# Mutating a minibinder against an Ssb-like OB fold

A site that combines an exposed strand with a hydrophobic patch bordered by acidic residues poses a twofold problem: a binder must align backbone hydrogen bonds with the strand while fitting side chains to the patch. The target here is a Diversisporales protein containing a single-stranded DNA binding (Ssb-like) OB fold domain, and the binder has 64 residues. All structures and effects on binding come from computation, not experiment.

Target sequence: MISKNSPAKNSNKSKSSRKYMRIHELQPEQHQVNLGVKVIAKIMISEVDDYTTWTKIKVAEFLVGDSSGCIIVKAMDDQIPLFQPETNVILHNARVEMYRGFMRIVVDQNTNAKIINDESEIIDYLNNHNNINNNINNNINNINNDNNIINGLDIYPNLDKNVSLTEYQYVPNVILNEE

Starting binder: EELADWFEAPDGKFRYRRRSTGRDLRRLYKALLANGFSARTAKRGVAVFKQFPSLPALIEWLRR

Co-folded model of the target and the binder:
């Protein structure tokens, strides 16, 4: 009786259901972190021995940032080319690693963790997570004709707040008043 | 000497401090400007200085 063409509508907007954090909100040993960042600079590349496989592993550090701050990312081997200075990268299910008491981001290779630098996915991220508004991508500004406003959308890193400069120490239970 | 104030992190498992004061970071910024770097490059240098063992090493990296 009802003859209406209702195209199947995917009610799952995977991007809108994934919660992203800002760099200044990161905490030691945090897991399942999702970030959209600008790659600011490659700091160093080194090699370390992997005695399990008798091979060498390339390790690089990058400075990345968003509007709230910046942080060091450790990248290994085939992750390294995914971080190109002056490009945007999305990290899914990353974690905060503590190295000598300082935070850095790592993306494990054995999890649902991803490093995304595909331009179409970056554009979707920028449309849905505008740094200058507190609203998720349901902002009506995206209804503009033609949607040719991409030129104004980017990630503008805040270099004044590097969270990797904060030193952390584990606090034993005796200091915490929890018993 | 380094009985600096430690602050409790929000999760309660960690305490934290910043090892460099705002004054120290401003001095580093001015030193980088004095070495001929632009404001933008000097800010980048201040952001990453801890990754370098010395000011000369940082300056060499910034010039690449």
């Amino acid at each position: 009786m009802i003859s209406k063409n209702s195209p199947a509508k995917n009610s799952n907007k995977s991007k809108s259901s994934r919660k992203y954090m800002r760099i200044h909100e990161l905490q030691p040993e945090q897991h399942q972190v999702n970030l959209g960042v600008k790659v600011i600079a490659k700091i160093m590349i080194s090699e370390v021995d992997d005695y399990t496989t008798w091979t060498k592993i390339k390790v690089a550090e990058f400075l990345v940032g968003d509007s709230s701050g910046c942080i060091i990312v450790k990248a290994m081997d085939d992750q390294i080319p995914l971080f190109q200075p002056e490009t945007n990268v999305i990290l899914h299910n990353a974690r905060v690693e503590m190295y000598r008491g300082f935070m850095r981001i790592v993306v494990d290779q054995n999890t649902n963790a991803k490093i995304i630098n595909d331009e179409s996915e970056i554009i979707d991220y920028l449309n849905n997570h505008n740094n200058i508004n507190n609203n998720i991508n349901n902002n009506i500004n995206n209804i503009n004709n033609d949607n040719n406003i991409i030129n104004g959308l980017d990630i503008y890193p805040n270099l004044d707040k590097n969270v990797s400069l904060t030193e952390y120490q584990y606090v034993p239970n005796v200091i915490l008043n929890e018993e | 000497e380094e009985l600096a104030d430690w602050f409790e992190a929000p999760d309660g498992k960690f305490r934290y401090r910043r090892r460099s004061t705002g004054r120290d970071l401003r001095r580093l910024y001015k030193a980088l400007l004095a070495n001929g770097f632009s404001a933008r490059t000097a800010k980048r240098g201040v952001a990453v200085f801890k990754q370098f063992p010395s000011l000369p090493a940082l300056i060499e990296w910034l010039r690449r």

Initially, binder Lys13, Arg15 and Arg17, in and beside strand 2, pair with the backbone of target Val171, Gln169 and Glu167, respectively. Binder helix 2 covers the patch around target Ile43, Leu63 and Leu165.

## Strand 2 and helix 2

The first mutant changes Phe14 to His and Arg44 to Ile. Phe14 lies against target Pro28, Glu29 and Tyr168 through Tyr170, and Arg44 against target Ile40 and Ala41. Predicted affinity improves, making this the running best. The pose shifts: His14 hydrogen-bonds to target Glu29 and touches Tyr170, Ile44 meets target Ile40 and Leu159, and binder Phe7 reaches target Gln27 and Pro28. Isoleucine plausibly suits its nonpolar neighbours better than arginine, although either mutation could be responsible.

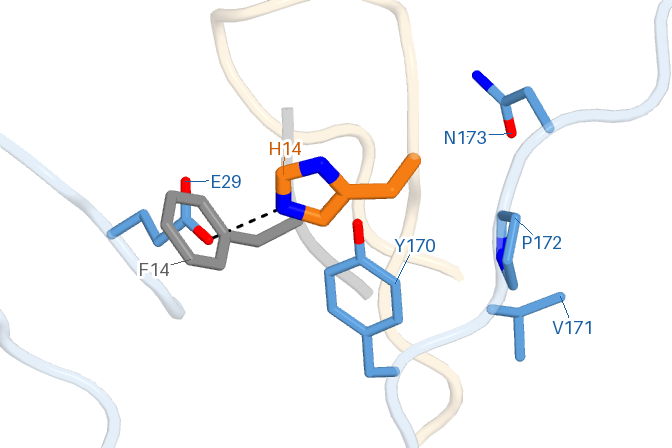
Phe14 to His near target Glu29 and Tyr170, with the old binder laid onto the new pose (old side chain gray, new orange, target blue). Dashes in these pictures mark polar contacts in a single prediction; a bond that most other predictions lack is treated as absent in the text.

The next mutations are Pro10 to Arg, Tyr16 to Leu and Lys50 to Arg. Pro10 touches target Glu29; Tyr16 hydrogen-bonds to it and contacts target Pro28, Met98, Tyr168 and Tyr170; Lys50 rests on target Phe102 and Leu165. Benchmarked against the running best, the mutant ranks higher for predicted binding, and all three mutations carry forward. Arg10 hydrogen-bonds to target Glu29 and His31, which may outweigh the reduced reach of Leu16, now touching only target Glu29 and Tyr170. Arg50 keeps lysine's partners.

By this stage the strand pairing has slid two residues from the start. Binder Lys13, Arg15, Arg17 and Arg19 now pair with target Asn173, Val171, Gln169 and Glu167.

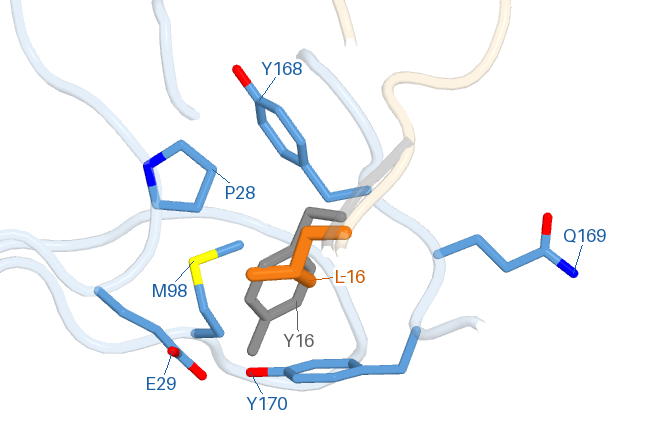
Tyr16 to Leu among target Pro28, Glu29, Met98, Tyr168 and Tyr170.

Ser20 to Val and Leu55 to Phe alter residues with no persistent target contact. For this pair, predicted binding is much lower. Neither new residue engages the target, yet the pose moves, separating binder Trp6 from target Val171 and binder Phe7 from target Gln27 and Pro28. An indirect effect on the binder's fold is possible.

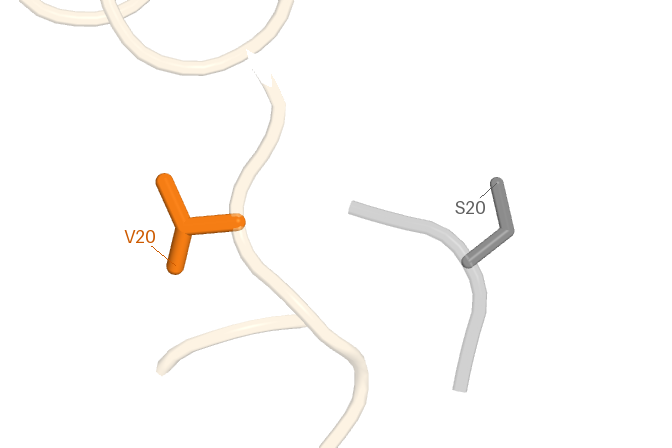
Ser20 to Val, with the old binder laid onto the new pose and no target residue near enough to draw.

His14 to Leu comes with Lys43 to Phe. His14 now contacts target Tyr170, Val171 and Pro172, while Lys43 touches target Leu159 and forms a salt bridge with Asp160. Relative to the running best, predicted binding deteriorates sharply. The complex cannot be modelled reliably, so loss of the salt bridge is only a candidate explanation.

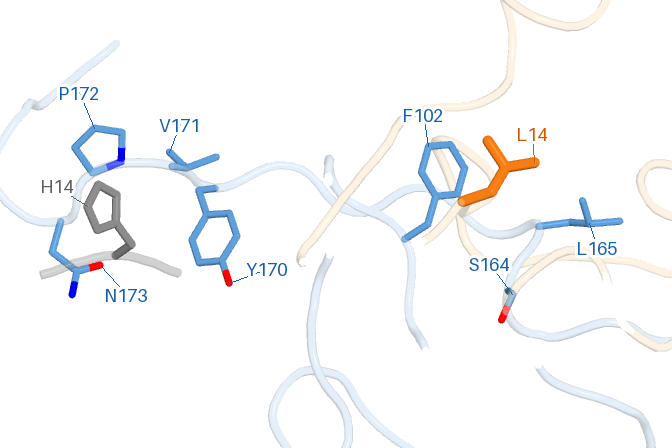
His14 to Leu, laid onto the earlier design's pose, near target Tyr170, Val171 and Pro172.

## Strand 1, the loops and the helical face

Phe7 to Tyr is paired with Arg19 to His. Phe7 contacts target Gln27, Pro28 and Tyr168; Arg19 lies along target Glu167 and hydrogen-bonds to Gln169. Predicted affinity is essentially retained, and the running best stands. Tyr7 keeps the same partners, and His19 preserves the backbone pairing without the bond to Gln169, suggesting that this bond is dispensable.

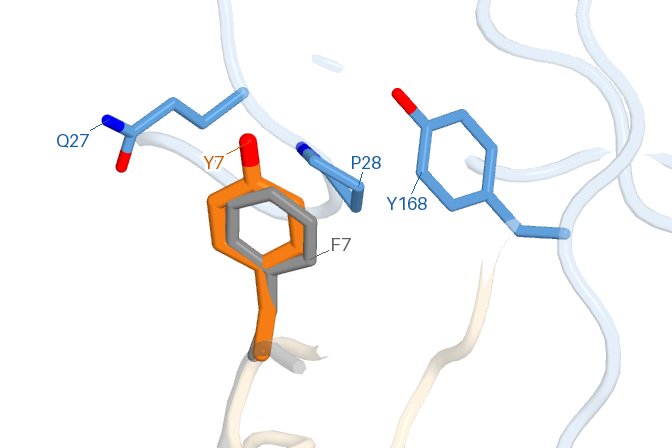
Phe7 to Tyr beside target Gln27, Pro28 and Tyr168.

Leu25 to Glu changes a residue that grazes target Leu165, and Ile44 to Leu one seated on target Ile40 and Leu159. Against the running best, the mutant ranks about equally for predicted binding. Glu25 settles against Leu165, Leu44 makes only glancing contacts, and binder Arg40 loses its salt bridge to target Glu86. These differences may be minor or may cancel.

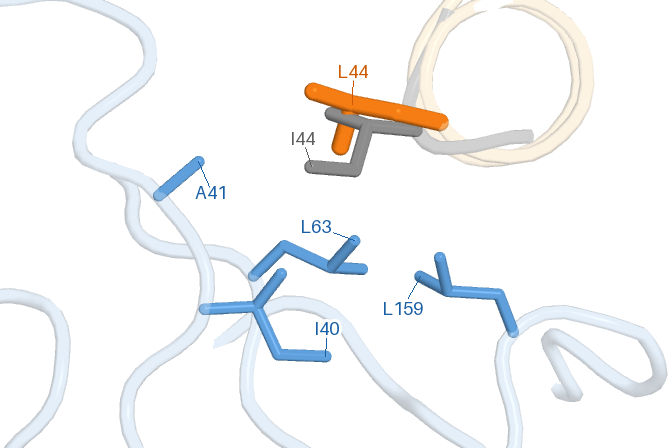
Ile44 to Leu near target Ile40, Ala41, Leu63 and Leu159.

Phe7 to Tyr and Arg19 to His return with Thr21 to Asp, at a loop position that brushes target Thr166. For this combination, modelled binding is steady. Tyr7 and His19 behave as before, and Asp21 is probably too peripheral for its charge to matter.

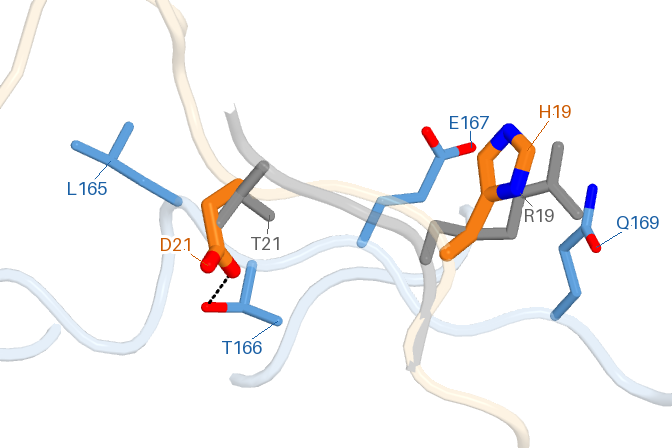
Arg19 to His and Thr21 to Asp near target Thr166, Glu167 and Gln169.

Another mutant combines Phe7 to Leu, Arg10 to Leu and Ala47 to Ile. Phe7 and Arg10 hold the target loop spanning Gln27 to His31; Ala47 touches target Leu63 and makes a backbone hydrogen bond to Asn162. Predicted binding falls far below that of the running best. The pose shifts and neither leucine holds a target contact, although Ile47 additionally reaches target Cys70 and Leu159. Releasing the loop is a likely cost, but the bulk of Ile47 could also displace the binder.

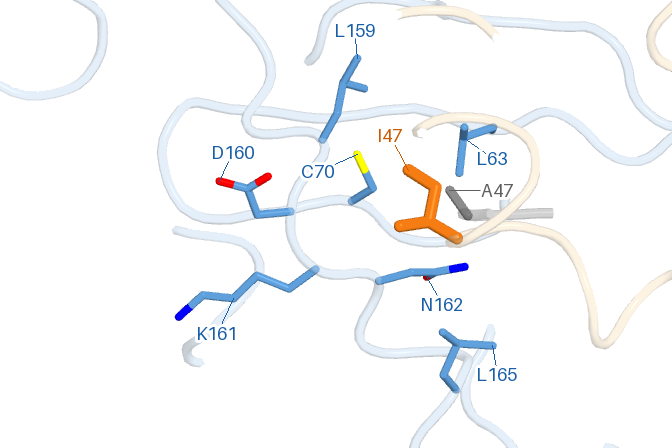
Ala47 to Ile among target Leu63, Cys70, Leu159 and Asn162.

## The paired strand and the hydrophobic patch

Arg17 to Glu accompanies Ala47 to Lys. Arg17 hydrogen-bonds to target Gln169 and lies against Val171, while Ala47 faces target Leu63. Predicted affinity is greatly diminished, and no dependable structure emerges. Charge reversal beside an acidic stretch of the target, or a long charged residue on the hydrophobic patch, could each be responsible.

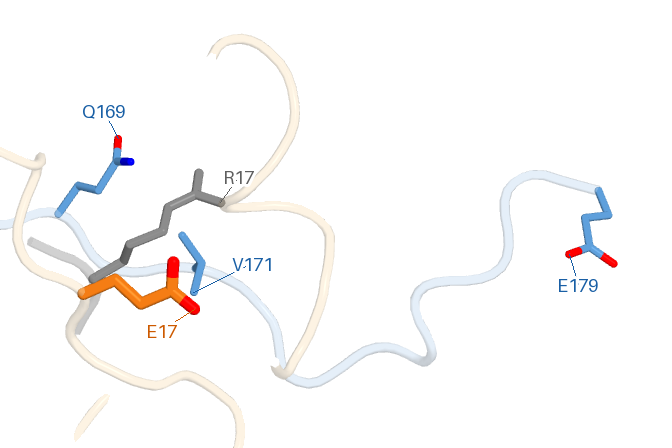
Arg17 to Glu near target Gln169, Val171 and Glu179.

Ala47 to Ser alters the same contact with target Leu63, while Phe52 to Val replaces a ring resting on target Ile43. Compared with the running best, this mutant ranks lower for predicted binding. Ser47 adds a hydrogen bond to target Asn162, but Val52 no longer reaches the target. The new bond may not repay the lost hydrophobic contact.

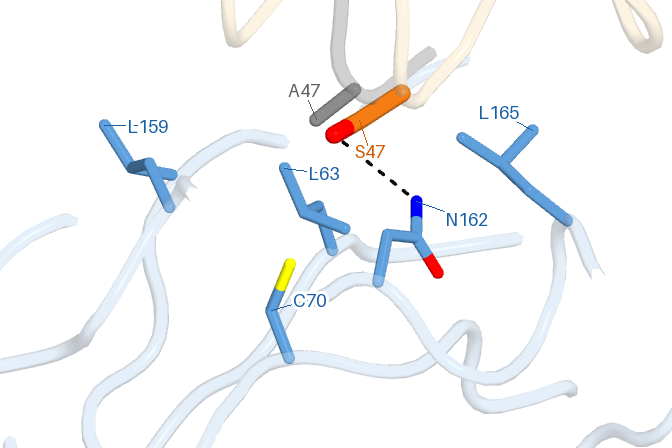
Ala47 to Ser near target Leu63 and Asn162.

Phe7 to Tyr and Thr21 to Asp next appear as a pair, replacing the ring beside target Pro28 and the light contact with target Thr166. For these mutations, expected binding is about level. Both positions keep their partners, while binder Leu16 gains target Tyr168 and binder Trp6 loses target Val171. The added hydroxyl appears to contribute little.

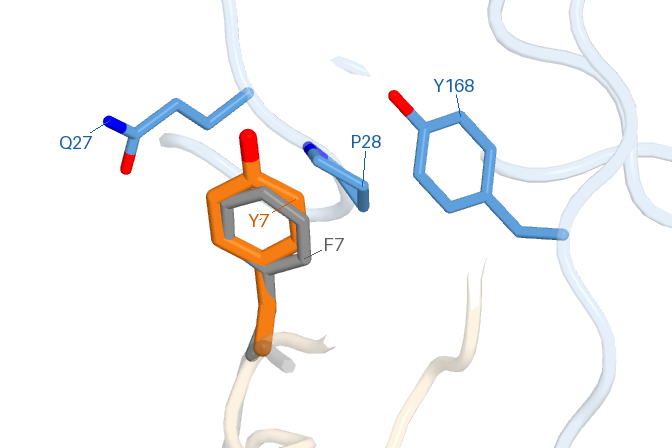
Phe7 to Tyr with target Gln27, Pro28 and Tyr168.

Arg19 to Tyr and Thr21 to Ser modify the binder loop facing target Thr166, Glu167 and Gln169. Relative to the running best, predicted binding persists nearly unchanged. Ser21 has no lasting contact, and Tyr19 maintains the packing and the backbone bond to Glu167. Arginine, histidine and tyrosine all support this pairing, which may explain the tolerance.

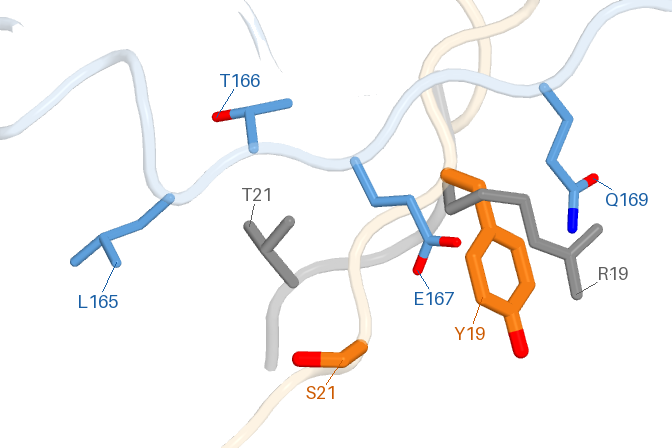
Arg19 to Tyr and Thr21 to Ser beside target Thr166, Glu167 and Gln169.

Arg17 to Tyr replaces the side chain on target Gln169 and Val171, and Leu25 to Arg the one skimming target Leu165. Computed affinity is diminished versus the running best. Arg25 rests on Leu165, but Tyr17 keeps only its backbone pairing, and binder Arg10 loses hydrogen bonds to target Glu29 and His31. Both mutants replacing Arg17 fare poorly, suggesting that its side chain matters, though neither isolates it.

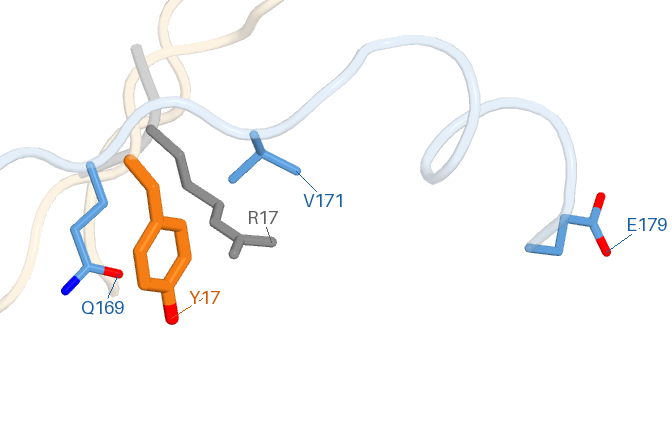
Arg17 to Tyr near target Gln169, Val171 and Glu179.

His14 to Leu recurs, now with Gln51 to Asn. His14 lies along target Tyr170 through Pro172, and Gln51 touches target Ile43. Benchmarked against the running best, the mutant ranks lower for predicted binding. Asn51 keeps that contact and hydrogen-bonds to target Glu61. Leu14 takes up most of the original Phe14 contacts, and binder Arg15 again pairs with target Gln169. A hydrophobic residue at position 14 may therefore favor the starting strand alignment, at the expense of loop contacts made by binder Phe7 and Arg10.

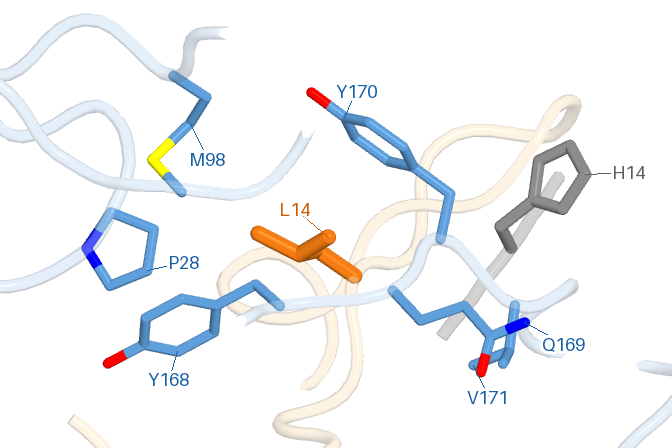
His14 to Leu near target Pro28, Tyr168, Gln169 and Tyr170, with the old binder laid onto the new pose.

## Strand 1 and its flanking loops

Glu2 to Asn and Leu33 to Arg, at positions without stable target contacts, join Phe7 to Tyr beside target Gln27, Pro28 and Tyr168. For this mutant, predicted binding is steady. Asn2 and Arg33 remain unengaged and Tyr7 preserves the ring's contacts, consistent with an undisturbed interface.

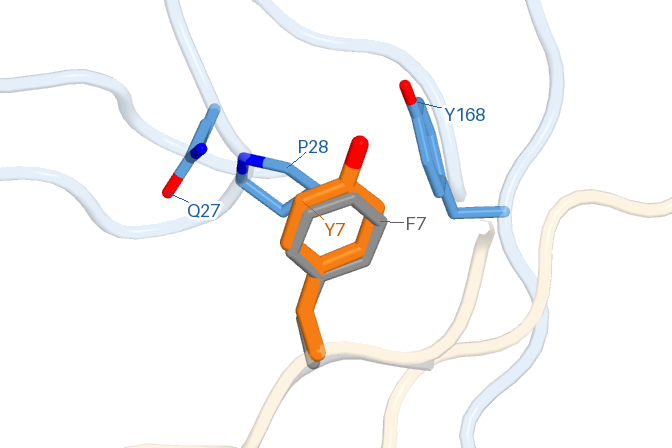
Phe7 to Tyr against target Gln27, Pro28 and Tyr168.

The same Phe7 to Tyr mutation is combined with Lys13 to Arg, where lysine pairs with the backbone of target Asn173. Relative to the running best, modelled binding is essentially unchanged. Both positions retain their contacts, as expected when a ring is conserved and a hydrogen bond uses only the backbone.

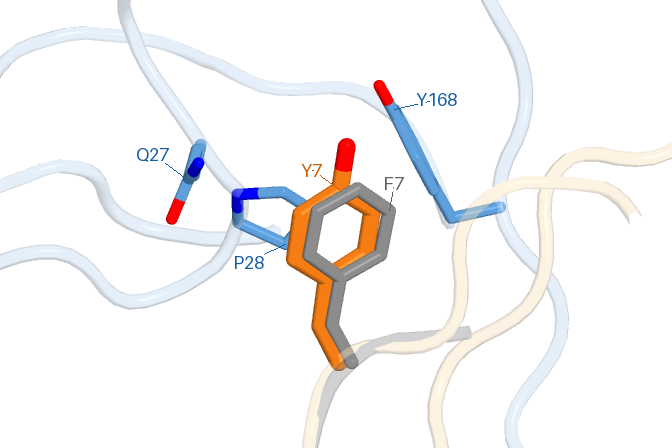
Phe7 to Tyr alongside target Gln27, Pro28 and Tyr168.

## The whole interface

The best design overall is the second mutant, carrying Pro10 to Arg, Phe14 to His, Tyr16 to Leu, Arg44 to Ile and Lys50 to Arg. Its interface is confidently modelled, and its predicted binding is far better than that of the start.

Final binder: EELADWFEARDGKHRLRRRSTGRDLRRLYKALLANGFSARTAKIGVAVFRQFPSLPALIEWLRR

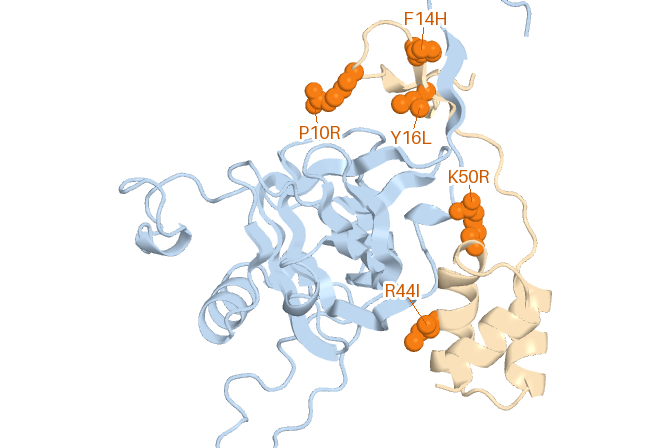
The final complex, with the target pale blue, the binder pale orange and side chains that differ from the start as orange spheres.

The predictions favor a binder whose residues 13 to 19 pair with target Asn173 through Glu167, with histidine at position 14 and arginine at 17. They also favor an aromatic ring at binder position 7 and a hydrogen-bonding arginine at 10 to hold the target's Gln27 to His31 loop. Over the hydrophobic patch, the preferred binder has an aliphatic residue at 44, a small alanine at 47, and Val48, Phe52 and Trp61 around target Ile43. At the rim, binder Lys43 meets target Asp160.

Binder positions 13, 19 and 21 tolerate the substitutions tried. The predictions argue against leucine at 14, bulk or charge at 47, shortening Phe52, replacing Arg17 or Lys43, and removing the loop contacts. Even noncontacting positions such as 20 and 55 need care. Because every mutant carries several mutations, these single-position preferences remain inferences.